The starting design is a 123-residue nanobody modelled against the putative Se/S carrier protein-like domain-containing protein of Helicobacter sp. MIT 99-5507. All structures and binding effects described here come from computation, and none is an experimental measurement.

Target sequence: MQKKKNKAMKGYLIFDVDFYAFQVEKLLKQSKISHKITTIPREISSDCGIAIYIDDFSLVDLLLTNYNIPYKFKEIKN

Starting nanobody: QVQLQESGGGLVQAGGSLRLSCAASGRTSDIATMGWFRQAPGKEREFVTAISWRSGITNYADSVKGRFTISRDNAKNTAYLQMNSLKPEDTAVYYCAGSEYFGVTRLEYFAYWGQGTQVTVSS

Co-folded model of the target and the binder:
């Protein structure tokens, strides 16, 4: 359990191309970081594509810092 | 859209310290990564450091690790670069840069640039 006041940021990783999404998914699986592959939600974009839902952005940001795989993050607040 | 303004450059003796600031204005909600690059005369612009605007996670070029510290003040939309133990090879024009992407350190991913501030380290 994380500390009550330090709630993890949740939301979607968004990629310019699906290839980046697959690269990131592989890294998340290797690092055993919770995630779910999904389509980009309609409220975020009308574009087709893969998004990755994650429940702890700081952990994901730390993991991906050295890989130079560009992504955007759209936070979902409860 | 986004405007970046550096300040704090100057002349300093080797072993000294200097603090750079980069103030962002305009559509600052588009910034995911803020950082610094530098360019010495006759050399290509190179990555120095970056900070994730949402998480505060930092990345440093090997040549500056342990000597430079990036930080941010999100309320002021400002990033800071504390440069300690400066060496003559740190002499360069320092550019503040911003990116819409997380997880990037390569020059081509940074779309927003300041005009640069000169840092000169004398021996």
């Amino acid at each position: 359990m994380q500390k009550k006041k330090n709630k993890a940021m949740k939301g979607y990783l968004i990629f310019d191309v699906d290839f980046y999404a697959f690269q990131v998914e592989k890294l998340l699986k290797q690092s055993k970081i919770s995630h779910k592959i999904t389509t980009i939600p309609r409220e975020i974009s009308s574009d087709c594509g893969i998004a990755i839902y994650i429940d702890d952005f700081s952990l994901v940001d730390l993991l991906l810092t050295n890989y130079n795989i560009p992504y955007k993050f759209k936070e979902i607040k409860n | 859209q986004v405007q970046l303004q550096e300040s704090g450059g100057g002349l300093v003796q080797a072993g000294g310290s200097l603090r750079l600031s980069c103030a962002a204005s305009g559509r600052t909600s588009d910034i995911a990564t803020m950082g610094w690059f530098r360019q010495a005369p006759g050399k290509e612009r190179e990555f120095v450091t970056a900070i994730s605007w949402r998480s505060g996670i930092t990345n440093y070029a090997d040549s500056v690790k342990g000597r430079f510290t990036i930080s941010r003040d999100n309320a002021k939309n400002t990033a800071y670069l504390q440069m300690n133990s400066l060496k003559p090879e740190d002499t360069a024009v320092y550019y503040c840069a911003g990116s819409e992407y997380f997880g990037v350190t390569r020059l081509e991913y940074f779309a927003y640039w300041g005009q640069g501030t000169q840092v000169t380290v004398s021996s």

Numbering is sequential along each chain rather than by an antibody scheme. CDR2 lies against a target helix bearing Phe57, Ser58, Asp61, Leu62 and Thr65. CDR3 follows the target's loop at Asn68 and Pro70 and the adjoining strand from Tyr71 to Phe73. Each design makes replacements in the parent sequence, the best nanobody so far, and is compared with it.

## Design 1

With Ser52Arg and Glu100Asp, the nanobody is predicted to bind worse. Arg52 turns a hydrogen bond with target Asp61 into a salt bridge, and Asp100 still pairs with target Lys72. However, the nanobody repositions and its Arg54 loses target Phe57 and Glu75, perhaps because the longer Arg52 needs more room.

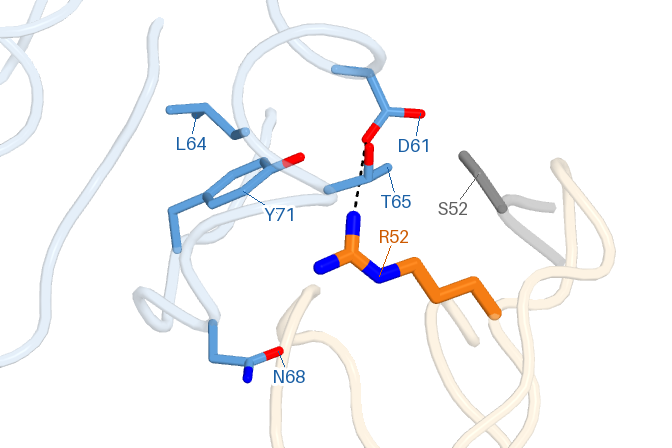
Ser52Arg near target Asp61 and Thr65, with the old side chain gray, the new one orange and target residues blue. Here and below, any dashes link polar atoms that lie close in one sampled model; the discussion ignores those that don't recur across predictions.

## Design 2

Ile57Ala with Phe102Val gives a poorer predicted binder. Alanine gives up isoleucine's contacts with target Asp61 and Leu62. Valine still meets target Tyr71 but cannot reach Phe57, Lys72 or Phe73. The binding orientation changes, and lost hydrophobic contact at either position could be responsible.

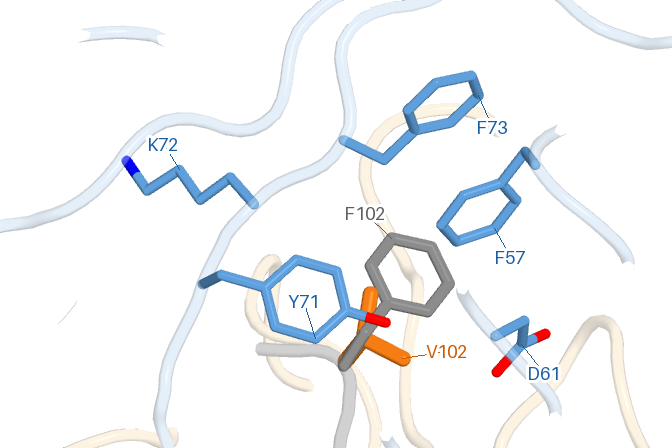
Phe102Val beside target Phe57, Tyr71 and Phe73.

## Design 3

The combination of Arg54Asn and Ser55Ile is predicted to bind far worse. Asn54 only grazes target Met9 and Phe57 and lacks the charge to pair with Glu75, while Ile55 has no hydroxyl to offer target Asp61. CDR2 thus loses polar links to both acidic residues.

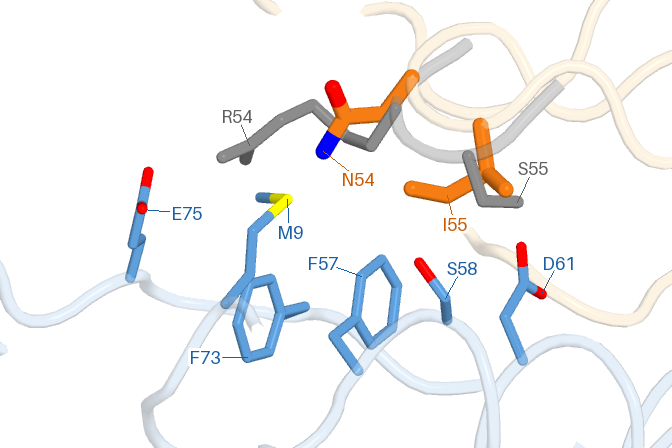
Arg54Asn and Ser55Ile with target Met9, Phe57, Asp61 and Glu75.

## Design 4

Tyr101Val yields a much poorer predicted binder. The CDR3 tyrosine hydrogen-bonds to target Asp16 and lies across Pro70, Tyr71 and Lys72. With valine, the complex cannot be modelled reliably, so the idea that this short, β-branched side chain fits badly remains an inference.

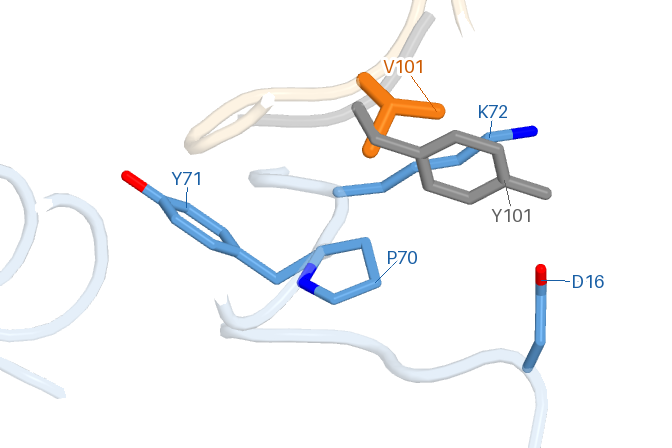
Tyr101Val near target Asp16, Pro70, Tyr71 and Lys72.

## Design 5

Phe102Gly is predicted to bind worse. The backbone hydrogen bond to target Tyr71 survives, but the ring's contacts with Phe57, Tyr71, Lys72 and Phe73 disappear. This single replacement suggests that backbone pairing needs the support of a side chain covering the aromatic patch.

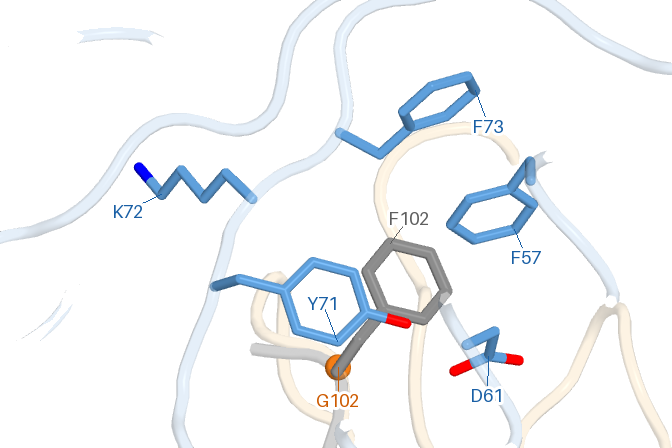
Phe102Gly beside target Phe57, Tyr71, Lys72 and Phe73.

## Design 6

Tyr101Thr makes a poorer predicted binder. Threonine touches target Pro70 and Tyr71 but falls short of Asp16 and Lys72, and the nanobody's Glu100 loses its salt bridge. Like valine, threonine branches close to the backbone and may be too short for this site.

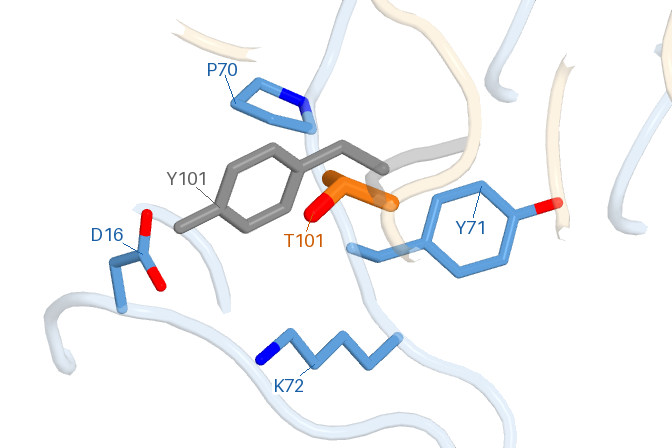
Tyr101Thr near target Asp16, Pro70, Tyr71 and Lys72.

## Design 7

Arg54Ser with Tyr101Trp leaves predicted binding about the same. Ser54 forfeits the salt bridge to target Glu75. Trp101 covers tyrosine's surface and extends to target Phe15, while nanobody Tyr109 takes over hydrogen bonding to Asp16. Gains and losses may cancel, but the parent sequence stays.

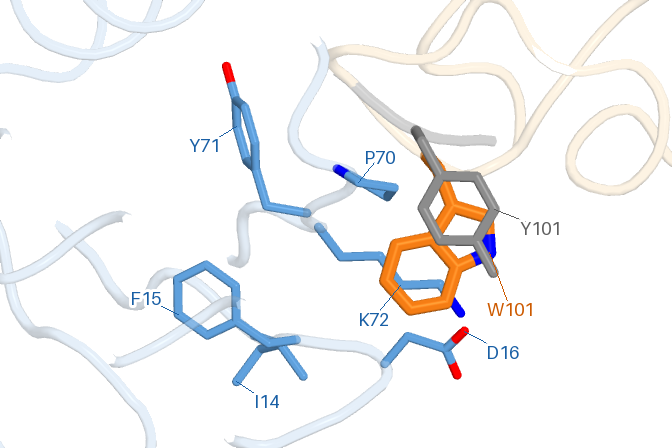
Tyr101Trp with target Phe15, Asp16, Pro70 and Lys72.

## Design 8

A nanobody carrying Asn59Leu and Gly103Arg is predicted to bind worse. Leucine cannot reproduce asparagine's hydrogen bonds to target Thr65 and Asn66. Arg103 trades glycine's backbone bond with target Asn68 for links to Asp61, Leu64 and Thr65. The nanobody moves and its Ser52 releases Asp61, so the new bonds may come at the expense of existing ones.

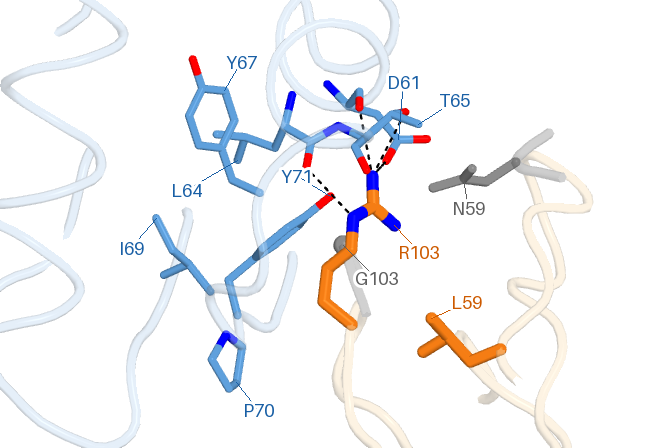
Gly103Arg and Asn59Leu near target Asp61, Leu64 and Thr65.

## Design 9

Gly103Asp and Arg106Lys produce a far poorer predicted binder. Both original residues hydrogen-bond to target Asn68 through their backbones. Asp103 merely brushes that region, and Lys106 has no persistent partner. A carboxylate may be poorly accommodated among these uncharged target residues, though neither replacement is tested alone.

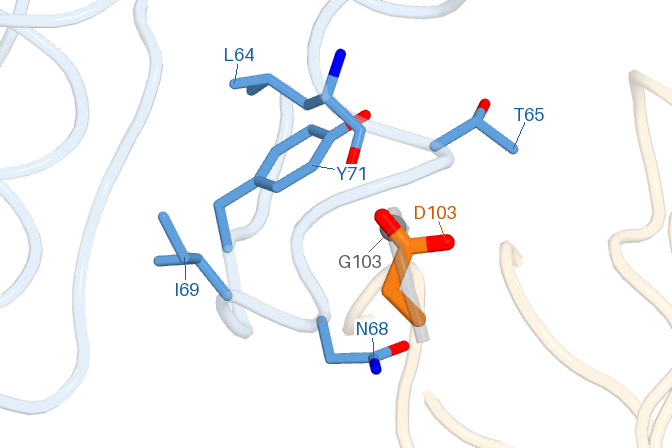
Gly103Asp near target Leu64, Thr65, Asn68 and Tyr71.

## Design 10

Predicted binding is essentially unchanged by Ile57Arg and Arg106Thr. Arg57 leaves target Asp61 and Leu62 to hydrogen-bond with the Thr65 backbone, while Thr106 disengages from Asn68. The nanobody settles differently, its Arg54 switching from target Glu75 to Asp61, in what appears to be an even exchange. The parent sequence is kept.

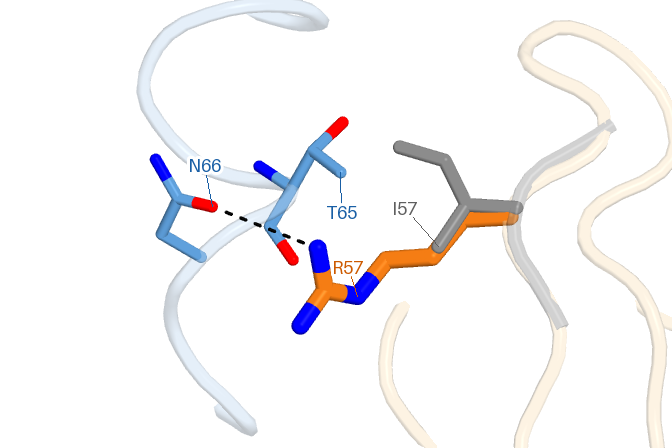
Ile57Arg near target Thr65 and Asn66, with the old binder superimposed on the new pose.

## Design 11

Tyr101Leu is predicted to bind better and becomes the parent sequence. Leucine rests against target Pro70 and Lys72, and nanobody Ile57 gains contact with Thr65. Yet the hydrogen bond to target Asp16 and the salt bridge from nanobody Glu100 both vanish, so contacts do not readily explain the gain. Branching farther from the backbone may let leucine fit where valine and threonine fit poorly.

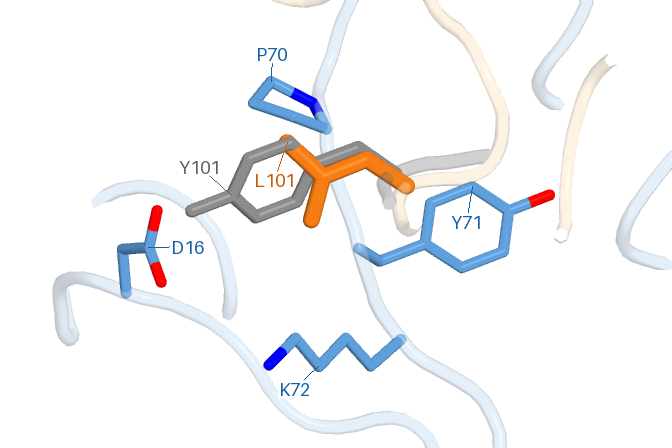
Tyr101Leu near target Asp16, Pro70 and Lys72.

## Design 12

Arg54Ser together with Ile57Ser is a poorer predicted binder. Ser54 retains target Phe57 but loses Met9, Phe73 and Glu75. Ser57 still touches target Leu62 and hydrogen-bonds to Thr65. Since design 7 tolerates Ser54, the cost may depend on its accompanying replacement.

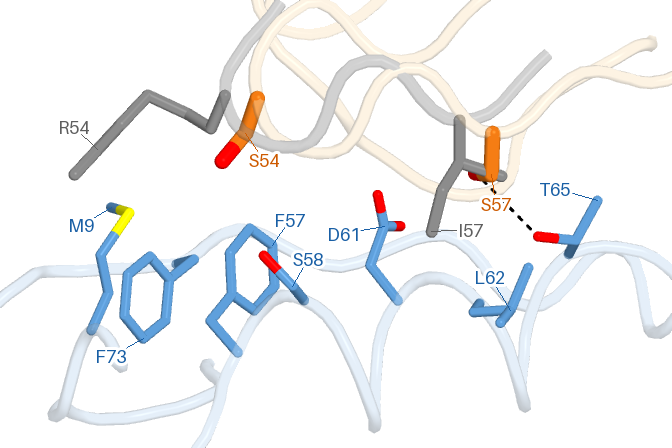
Arg54Ser and Ile57Ser with target Phe57, Leu62 and Thr65.

## Design 13

With Phe102Met and Val104Gln, the design is predicted to bind much worse. A flexible chain replaces the ring on the target's aromatic patch, and a polar amide replaces the valine against target Pro70. No trustworthy arrangement emerges to show which change matters more.

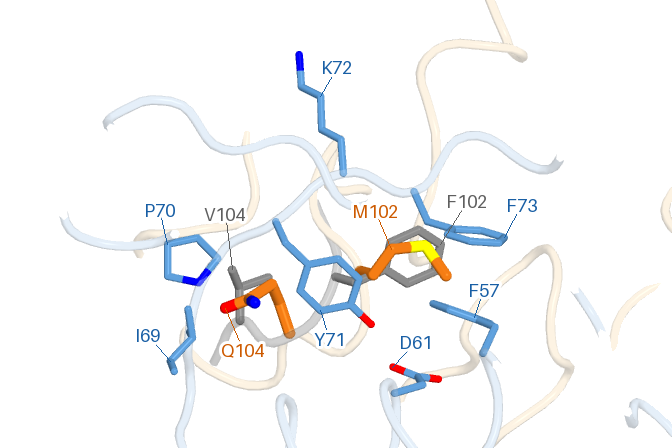
Phe102Met and Val104Gln near target Phe57, Pro70, Tyr71 and Phe73.

## Design 14

Phe102Leu plus Gly103Leu is also a far poorer predicted binder, again without a dependable model of the complex. Leu102 lacks the flat aromatic face, and Leu103 may crowd the space where glycine skims target Asn68, Ile69 and Tyr71.

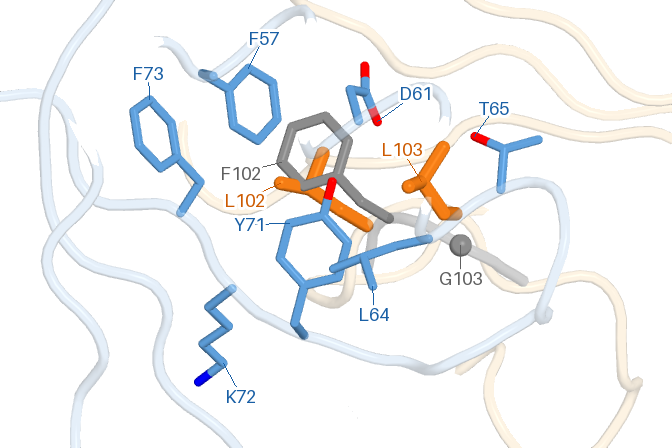
Phe102Leu and Gly103Leu near target Phe57, Leu64, Tyr71 and Phe73.

## Design 15

Phe102Tyr with Tyr109Asn gives a better predicted binder, and both are carried forward. Tyr102 preserves the contacts with target Phe57, Tyr71 and Phe73 and the backbone bond to Tyr71. Asn109 gives up target Pro70 without finding a lasting partner. No new contact accounts for the improvement, and neither replacement can be credited separately.

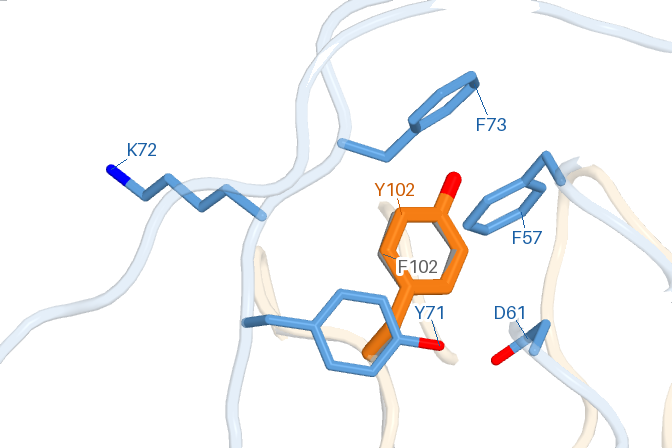
Phe102Tyr beside target Phe57, Tyr71 and Phe73.

## Design 16

Asn59Arg is predicted to bind about as well as the parent sequence and is not retained. Arginine keeps the contact with target Thr65 and adds a hydrogen bond to its backbone, but nanobody Arg54 slips off target Phe57, possibly offsetting this.

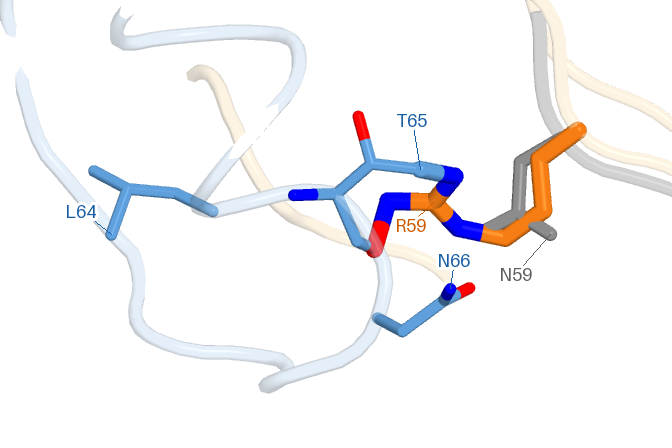
Asn59Arg near target Leu64, Thr65 and Asn66.

## Design 17

The design with Leu101Tyr and Thr105Ile is predicted to bind better, and both are kept. Tyr101 regains target Asp16 and Tyr71, and nanobody Glu100 again pairs with Lys72. Ile105 gives up threonine's side-chain hydrogen bond but nestles against target Asn66 and Asn68, bonding to the latter through its backbone. Because leucine outperforms tyrosine in design 11, the gain may come from Ile105 or from the changed surroundings of position 101.

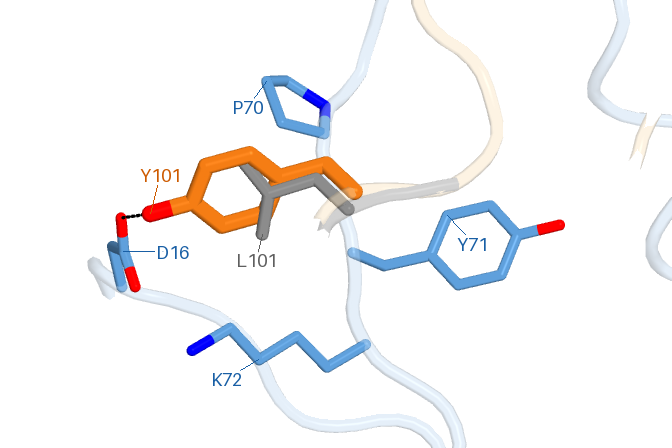
Leu101Tyr near target Asp16, Pro70, Tyr71 and Lys72.

## The final design and the target's preferences

Design 17 is the best overall, with a confidently modelled interface, and is predicted to bind far better than the start. Its net replacements are Phe102Tyr, Thr105Ile and Tyr109Asn, and Asn109 now hydrogen-bonds to target Asn68.

Final nanobody: QVQLQESGGGLVQAGGSLRLSCAASGRTSDIATMGWFRQAPGKEREFVTAISWRSGITNYADSVKGRFTISRDNAKNTAYLQMNSLKPEDTAVYYCAGSEYYGVIRLENFAYWGQGTQVTVSS

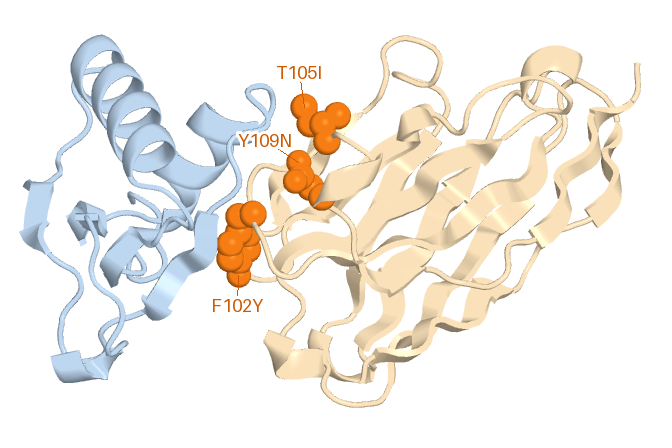
The final complex, with the target pale blue, the binder pale orange and side chains that differ from the start as orange spheres.

In CDR3, the predictions favor an aromatic ring at position 102 against target Phe57, Tyr71 and Phe73. Position 101 suits leucine or tyrosine over target Pro70 and Lys72, with tryptophan tolerated in one pairing. Gly103, Val104, Ile105 and Arg106 follow the target's Asn68 to Pro70 loop, although their individual contributions are not isolated.

In CDR2, the predictions favor keeping small hydrogen-bonding serines at 52 and 55 for target Asp61, Arg54 for Glu75, a sizeable residue at 57, and asparagine or arginine at 59 near Thr65. They disfavor valine or threonine at 101, and every design that removes the ring at 102 or adds a side chain at 103 is a poorer predicted binder. Extra hydrogen bonds or salt bridges alone do not ensure better predicted binding, especially when the nanobody moves and existing contacts are lost.